# Reading a minibinder interface on a low molecular weight phosphatase

The target is a low molecular weight phosphatase family protein from Candidatus Saccharibacteria, possibly a single domain of it: MKVLFVCYANIGRSQMAKALYNHFTGTNDADSAGVGVDENLPNANTIGQYDGIRNYSNRIRQAMLKYYDIDISNFRRTQLQPDVLSHYDLVVNIAEKQQTPIWLRGDNVIWWDVKDPGLHKEDQVIMDARKKIDAKVKQLIEISNSDGNFKSIDDQIDKEDKNV

The starting binder has 79 residues: QSPSEQKERLFDRLEFLLRQNSQALQQLFKSQERFEIAEGRGDRAAAREAGRRIARLERIRESLRAQIRQVLDELAAFQ

Folding the sequences together gives this model.
């Protein structure tokens, strides 16, 4: 199953989700992107290139090594373009609600409500994001293997009023 | 002040500027949505108001990108 994981900067949440999905499945079926990549650190192309420039990318890289023995240094940051969404069986938005453009919606899009660790200095915010993404990725893989409903793990970015 | 202290100050300034740029992008997304809604219903006054806000946010973001570039250039000098 081709999956696109999306966050804001394409440094933390979406990179962790991509790495864990591919690691747990033994595939390269997951890609990642960010909605604000071109707006942040346009001079660096990989997570490793940002380590000496942005402390956040270093903390994410170190967490992936520590908990999973996965080196993401060569993972590239990719600016999300709207036309690529239809190339995937599933798109998982992990950006916060206020970081989400209106076009990042659709029948193949689900949302995981994860606080942006890049906006906070506390290591606990990274740990909380890592734990939630780990659990959600494992649930996604189980659903994929059983032909289940991916909406069951959607945190519902646009809560609907209760129908009368 | 020491080079280590100067480098740490540049990291703190970079993180501040990136946060400000993120907030500006979030406001830009809201203004673009408001513009599209106003255009779709023919509300010219609302569309012009949203358009002016988009233009202001683009200028703010251009200034932020210039400041981010300057900090990145200064950090590169420590390599």
């Amino acid at each position: 199953m081709k999956v696109l994981f999306v966050c804001y900067a394409n440094i933390g949440r979406s990179q962790m989700a991509k790495a864990l999905y591919n690691h747990f499945t033994g595939t390269n079926d997951a890609d990642s992107a960010g909605v604000g990549v071109d707006e942040n650190l346009p001079n660096a192309n990989t997570i490793g290139q940002y380590d000496g420039i942005r402390n956040y990318s270093n903390r994410i890289r170190q967490a992936m090594l520590k908990y999973y023995d996965i080196d993401i240094s060569n993972f590239r940051r990719t600016q999300l373009q709207p036309d690529v969404l239809s190339h995937y069986d599933l798109v998982v938005n992990i950006a916060e609600k206020q970081q989400t453009p209106i076009w990042l919606r659709g029948d193949n899009v689900i949302w995981w409500d994860v606080k942006d660790p890049g906006l906070h200095k506390e290591d606990q915010v990274i740990m909380d994001a890592r734990k939630k993404i780990d659990a959600k990725v494992k649930q996604l893989i189980e659903i994929s293997n059983s032909d289940g409903n991916f909406k069951s793990i959607d945190d519902q970015i646009d809560k609907e009023d209760k129908n009368v | 002040q020491s080079p280590s202290e100067q480098k740490e100050r540049l990291f703190d300034r970079l993180e501040f500027l990136l946060r400000q740029n993120s907030q500006a992008l979030q406001q830009l997304f809201k203004s673009q949505e408001r513009f599209e809604i106003a255009e779709g219903r023919g509300d010219r006054a609302a569309a012009r108001e949203a358009g002016r806000r988009i233009a202001r946010l683009e200028r703010i973001r251009e200034s932020l990108r210039a400041q981010i570039r300057q900090v990145l250039d200064e950090l590169a000098a420590f390599q």

The site on the target includes Tyr8, the stretch around Glu39 and Leu41, the helical residues Ile53 and Arg54, and a loop running from Gln98 to Ile102. The binder lays its first helix across this surface, with its second helix reaching the target's Glu39 and Leu41.

Every structure and outcome here reflects how a computer model sees the interface, and none comes from an experiment. Each candidate is built from and compared with the template, the best design so far. All mutations are in the binder.

## Along the first helix

What happens with Phe11 to His, Gln26 to Trp and Glu33 to Leu? The result is a predicted loss. In the template, these residues meet the target's Gly52 and Ile53, Gln98 and Gln99, and Ile102, respectively. The candidate cannot be placed reliably, and no single mutation can be blamed.

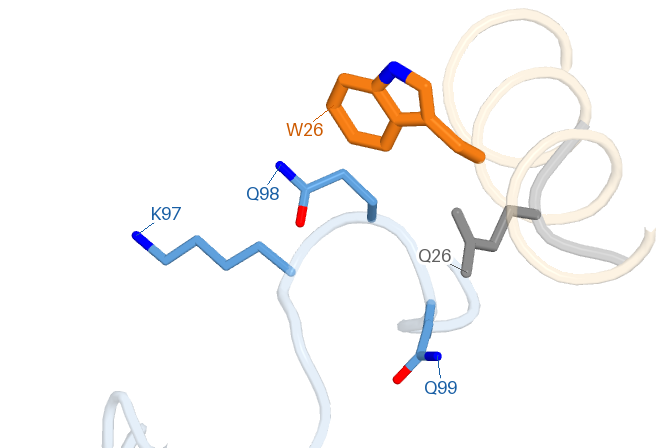
Gln26 to Trp near target Lys97, Gln98 and Gln99, with the old side chain gray, the new one orange and target residues blue. Each close-up shows one of several predicted models, with close polar atoms joined by dashes; the description keeps to bonds found in a majority of the models.

How do Leu14 to Tyr, Glu15 to Arg and Phe29 to Val fare? They bring a large predicted loss. The template's Leu14 touches target Leu41 and Ile53, Phe29 rests against target Gln99 and Pro101, and Glu15 forms a salt bridge with target Arg54. The new arrangement is uncertain, but facing one arginine with another plausibly contributes.

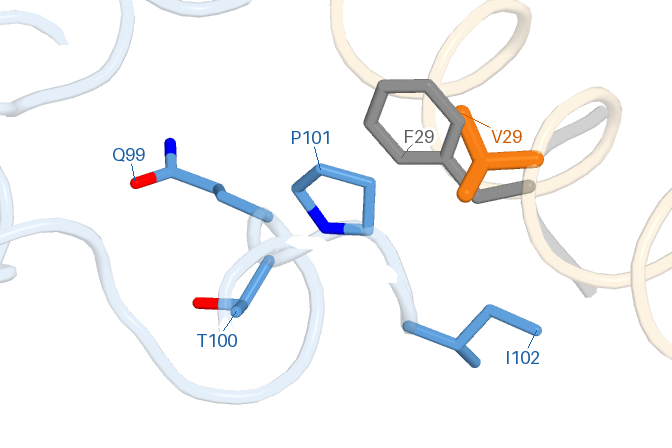
Phe29 to Val, overlaid on the template's pose, beside target Gln99 to Ile102.

What does Arg19 to Asp do? It gives a large predicted gain and becomes the template. Arg19 only grazes target Leu119, and Asp19 has no lasting partner. Elsewhere, binder Phe11 gains contact with target Arg54 and Asn55, and binder Ser22 hydrogen-bonds to target Tyr8. The benefit seems indirect: removing a long, positive side chain near target Arg54 may let the helix settle better.

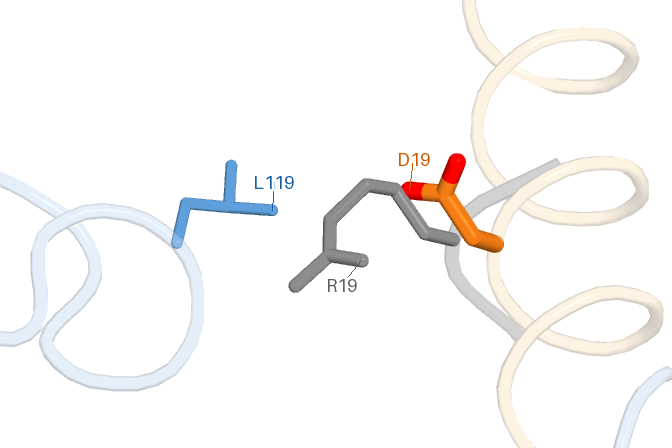
Arg19 to Asp near target Leu119.

## Around the target's Glu39

How does Asn21 to Arg compare? A large predicted loss follows, with no dependable placement. Binder Asn21 lies against target Glu39 and hydrogen-bonds to its backbone. Arginine complements the glutamate's charge, but is probably too long for a position so close to the main chain.

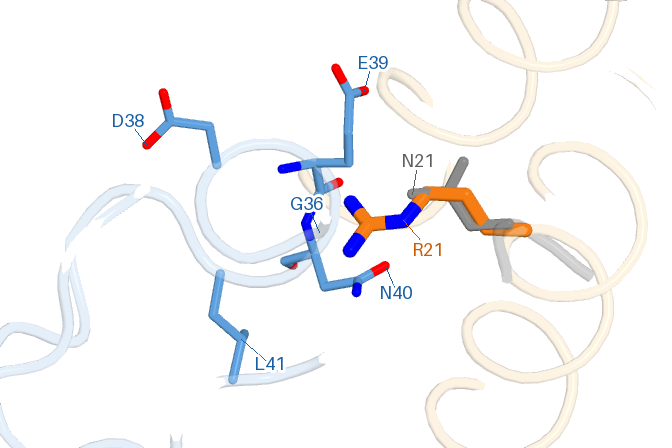
Asn21 to Arg, overlaid on the template's pose, near target Glu39 and Asn40.

What comes of Leu14 to Met, Arg61 to Gly and Ile68 to Thr? The predicted loss is large, and the binder's position becomes unclear. In this template, Leu14 only brushes target Ile53 and Arg54, as Ile68 does target Glu39. Arg61 is the likeliest suspect, since glycine removes its salt bridge to Glu39 and tends to destabilize helices.

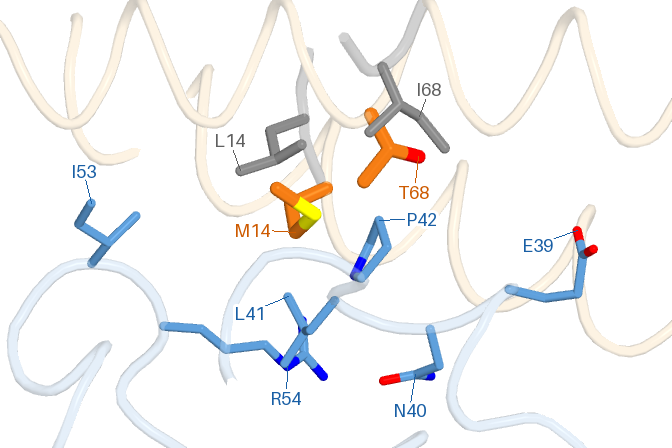
Leu14 to Met and Ile68 to Thr, with target Glu39, Leu41, Ile53 and Arg54.

And Arg65 to Glu alone? This is a large predicted loss. Binder Arg65 also forms a salt bridge with target Glu39, and the candidate finds no convincing fit. Reversing the charge probably turns attraction into repulsion.

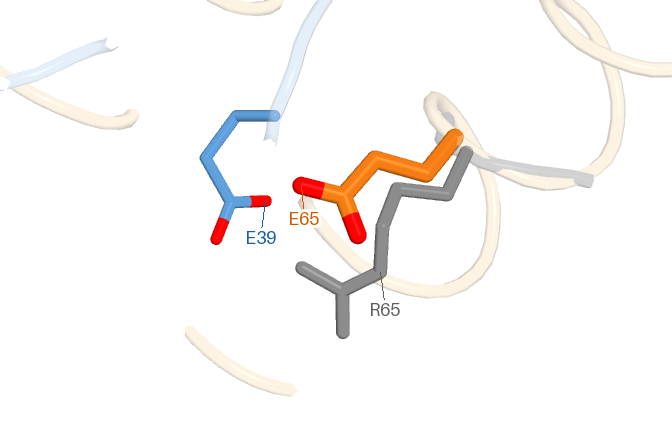
Arg65 to Glu, overlaid on the template's pose, beside target Glu39.

What about Leu14 to Ala, Glu15 to Met and Asn21 to Trp? Together they cause a large predicted loss and leave the docking unresolved. Alanine shrinks a light contact, methionine cannot keep the salt bridge to target Arg54, and tryptophan may crowd the backbone of target Glu39. Their effects cannot be separated.

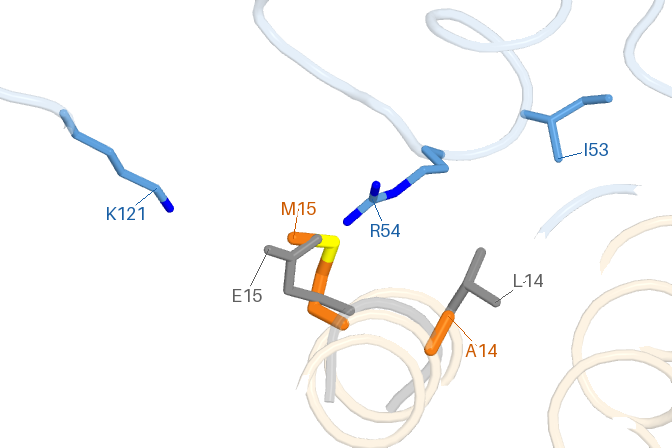
Glu15 to Met and Leu14 to Ala, overlaid on the template's pose, near target Ile53, Arg54 and Lys121.

## The patch at the target's Leu41, Ile53 and Arg54

Where do Leu14 to Phe, Leu18 to His and Arg61 to His lead? They lead to a predicted loss. The binder shifts: Phe14 settles against target Ile53, and His18 meets target Tyr8 and Leu119, whereas Leu18 met Asn40 and Arg54. His61 holds target Glu39 by a hydrogen bond in place of a salt bridge.

Binder Glu8 and Asp12 gain salt bridges to target Arg54, but binder Asn21 and Ser22 lose their hydrogen bonds. The new contacts apparently do not repay those given up.

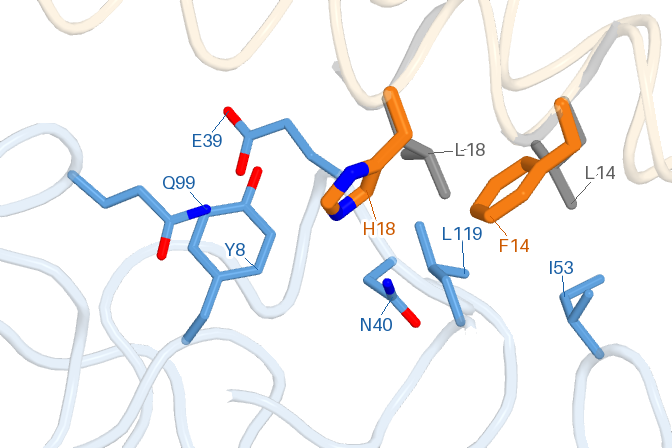
Leu18 to His and Leu14 to Phe, with the old binder overlaid on the new pose, near target Tyr8, Asn40, Ile53 and Leu119.

What follows from Glu15 to Ala, Glu36 to Asp and Leu72 to Met? The candidate shows a large predicted loss and no trustworthy placement. Alanine removes the charge paired with target Arg54, aspartate shortens the reach toward target Ile102, and methionine alters the hydrophobic contact with target Leu41. Any of these could matter.

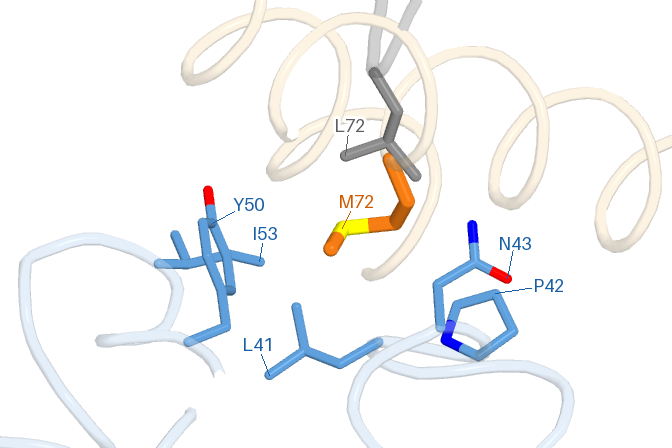
Leu72 to Met near target Leu41, Pro42 and Ile53.

## The target's Gln98 loop and the surface toward Tyr8

How does Glu33 to Asp turn out? It produces a large predicted loss. Both side chains touch target Ile102, so the contacts do not explain it. Aspartate's shorter reach and weaker preference for helices are possible reasons.

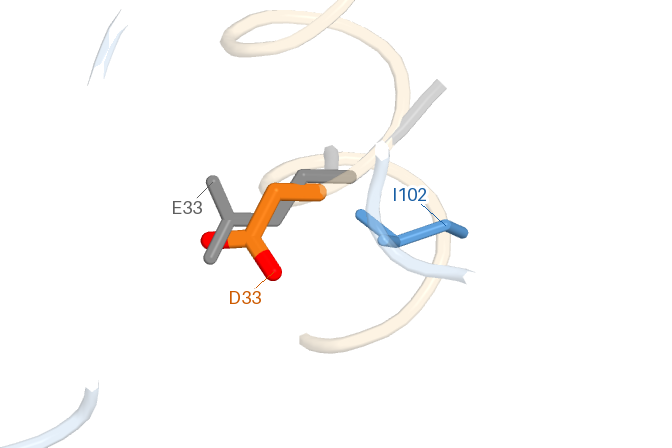
Glu33 to Asp beside target Ile102.

What is the effect of Phe29 to Leu? The predicted loss is large, with the binding arrangement left in doubt. Binder Phe29 spreads across target Gln99, Thr100 and Pro101. Leucine is also hydrophobic, but probably cannot match the broad, flat ring, a shape that suits proline well.

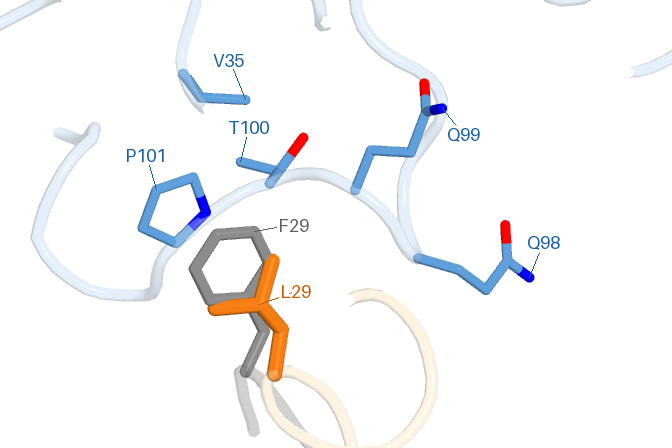
Phe29 to Leu near target Val35 and Gln98 to Pro101.

How about Leu25 to Ser, Phe29 to Asn and Leu72 to Val? A large predicted loss results. The original residues cover target Tyr8, the Pro101 loop and Leu41, respectively. Each replacement offers less nonpolar surface, which may be why no clear fit emerges.

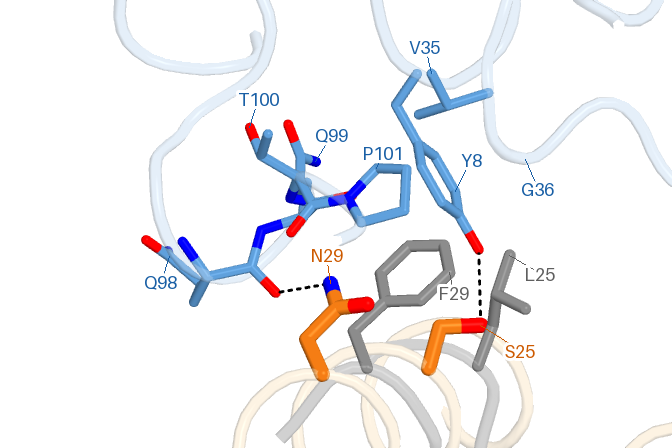
Phe29 to Asn and Leu25 to Ser near target Tyr8, Val35 and Pro101.

What does Leu18 to Trp bring? It brings a large predicted loss. Binder Leu18 nestles against target Asn40 and Arg54 in the middle of the interface. The candidate has no reliable position, perhaps because the much larger ring system does not fit there.

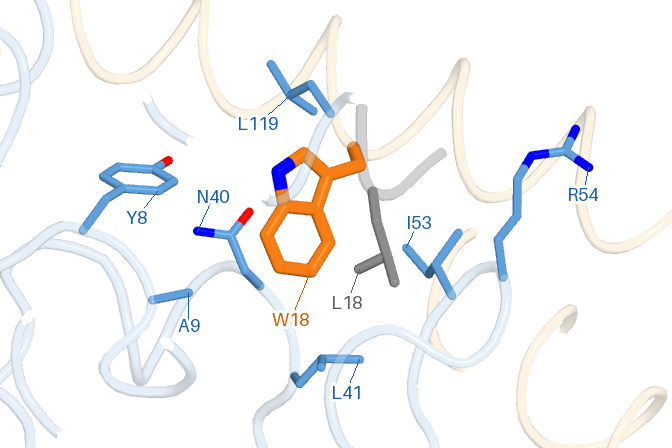
Leu18 to Trp among target Tyr8, Asn40, Leu41 and Arg54.

And Phe29 to Ile? This too is a large predicted loss, without a settled placement. Like leucine, isoleucine lacks the ring that covers target Gln99 to Pro101, suggesting that hydrophobicity alone is not enough here.

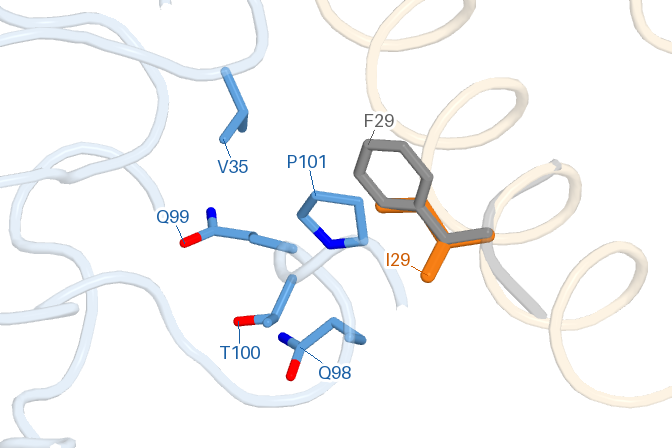
Phe29 to Ile, overlaid on the template's pose, near target Val35 and Gln98 to Pro101.

What happens with Asn21 to Asp, Glu33 to Gln and Glu36 to Asp? The set gives a large predicted loss and an uncertain complex. Asp21 would put a negative charge beside target Glu39, where asparagine makes a backbone hydrogen bond. The other mutations both alter residues touching target Ile102, so the cause stays open.

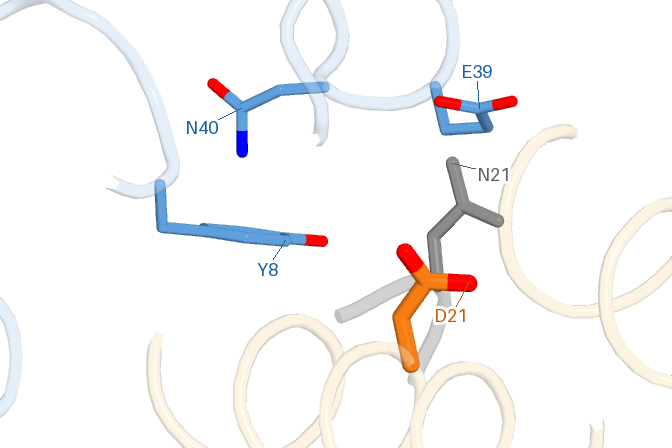
Asn21 to Asp near target Tyr8, Glu39 and Asn40.

## Across the target's Glu39, Tyr8 and Ile102

How do Ser4 to Ala, Asn21 to Ser and Gln32 to Glu fare? They yield a predicted gain, and all pass into the template. Ser21 keeps the hydrogen bond to the backbone of target Glu39 with a smaller side chain. Binder position 4 stays off the target, and Glu32 gives up a faint contact with target Ile102.

Contacts also disappear between binder Phe11 and target Arg54 and between binder Gln26 and target Gln99, as does binder Ser22's hydrogen bond to target Tyr8. The contacts therefore leave this gain unexplained.

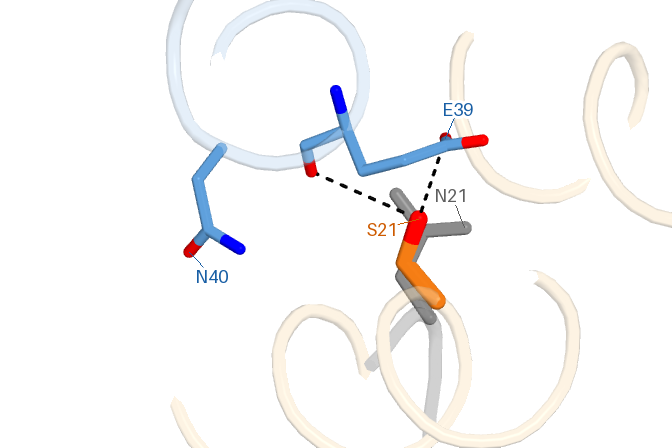
Asn21 to Ser beside target Glu39 and Asn40.

What comes of Ser21 to Arg, Gln26 to Glu and Arg69 to Glu? The outcome is a large predicted loss, with no credible docking. In the template, Ser21 bonds to the backbone of target Glu39, Gln26 touches target Gln98, and Arg69 has no regular partner. Arginine at position 21 was costly by itself earlier, so crowding there is a reasonable guess.

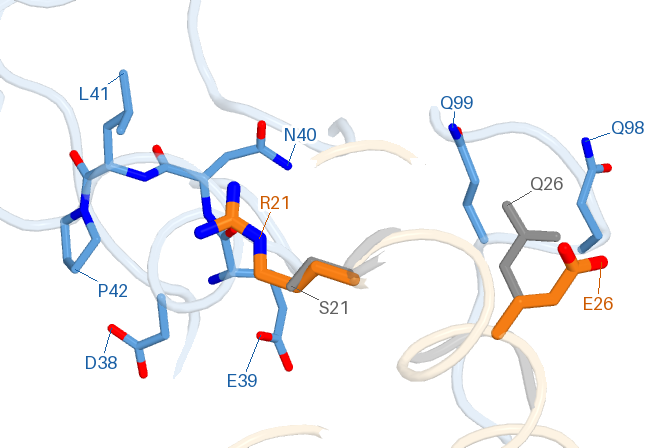
Ser21 to Arg and Gln26 to Glu, overlaid on the template's pose, near target Glu39, Gln98 and Gln99.

Where do Ser22 to Met, Glu36 to Tyr and Ile68 to Thr leave the design? They deliver a predicted gain and are carried forward. Met22 keeps serine's contact with target Tyr8 and also reaches Leu119. Tyr36 takes over the contact with target Ile102, while Thr68 drops a marginal one with target Glu39.

Binder Gln26 regains target Gln99, although Ser21 loses its hydrogen bond and Leu25 leaves target Tyr8. Better coverage of nonpolar surface may explain the gain, but no mutation is tested alone.

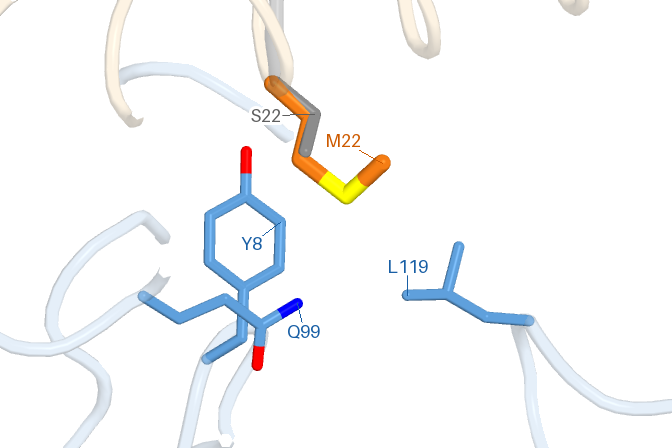
Ser22 to Met near target Tyr8, Gln99 and Leu119.

## What the site asks of a binder

That last candidate is the best overall, a large predicted gain over the start with a confidently modelled interface: QSPAEQKERLFDRLEFLLDQSMQALQQLFKSEERFYIAEGRGDRAAAREAGRRIARLERIRESLRAQTRQVLDELAAFQ

It carries Ser4 to Ala, Arg19 to Asp, Asn21 to Ser, Ser22 to Met, Gln32 to Glu, Glu36 to Tyr and Ile68 to Thr.

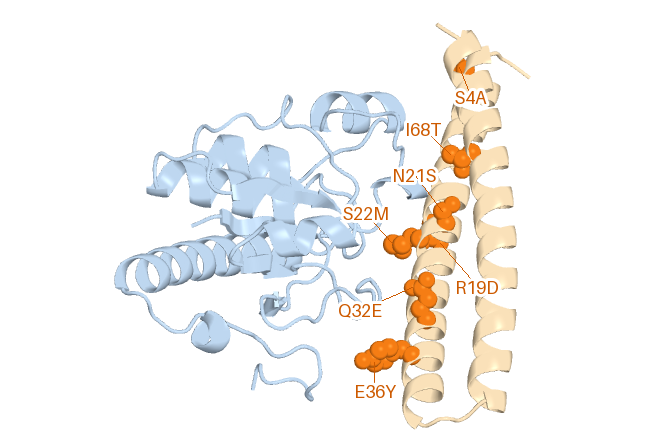
The final complex, with the target pale blue, the binder pale orange and side chains that differ from the start as orange spheres.

The predictions favor complementary charges: binder Arg61 and Arg65 against target Glu39, binder Glu15 against target Arg54, and binder Glu33 beside target Ile102 and Arg105, with which it forms a salt bridge in the final model. Evidence is most direct for Arg65 and Glu33, each changed alone.

They also favor binder Phe29 across target Val35 and Gln99 to Pro101, Leu18 against target Leu41 and Arg54, a small neutral residue at binder position 21, and aspartate over arginine at 19. Support for the binder's Phe11 by target Arg54 and Asn55, Met22 by Tyr8 and Leu119, Gln26 by Gln98 and Gln99, Tyr36 by Ile102 and Leu72 by Leu41 comes only from contacts and combined mutations.

On the binder, the predictions argue against tryptophan at 18, arginine at 21, trading the ring at 29 for an aliphatic side chain, shortening Glu33, and placing a negative charge at 65 opposite the target's Glu39.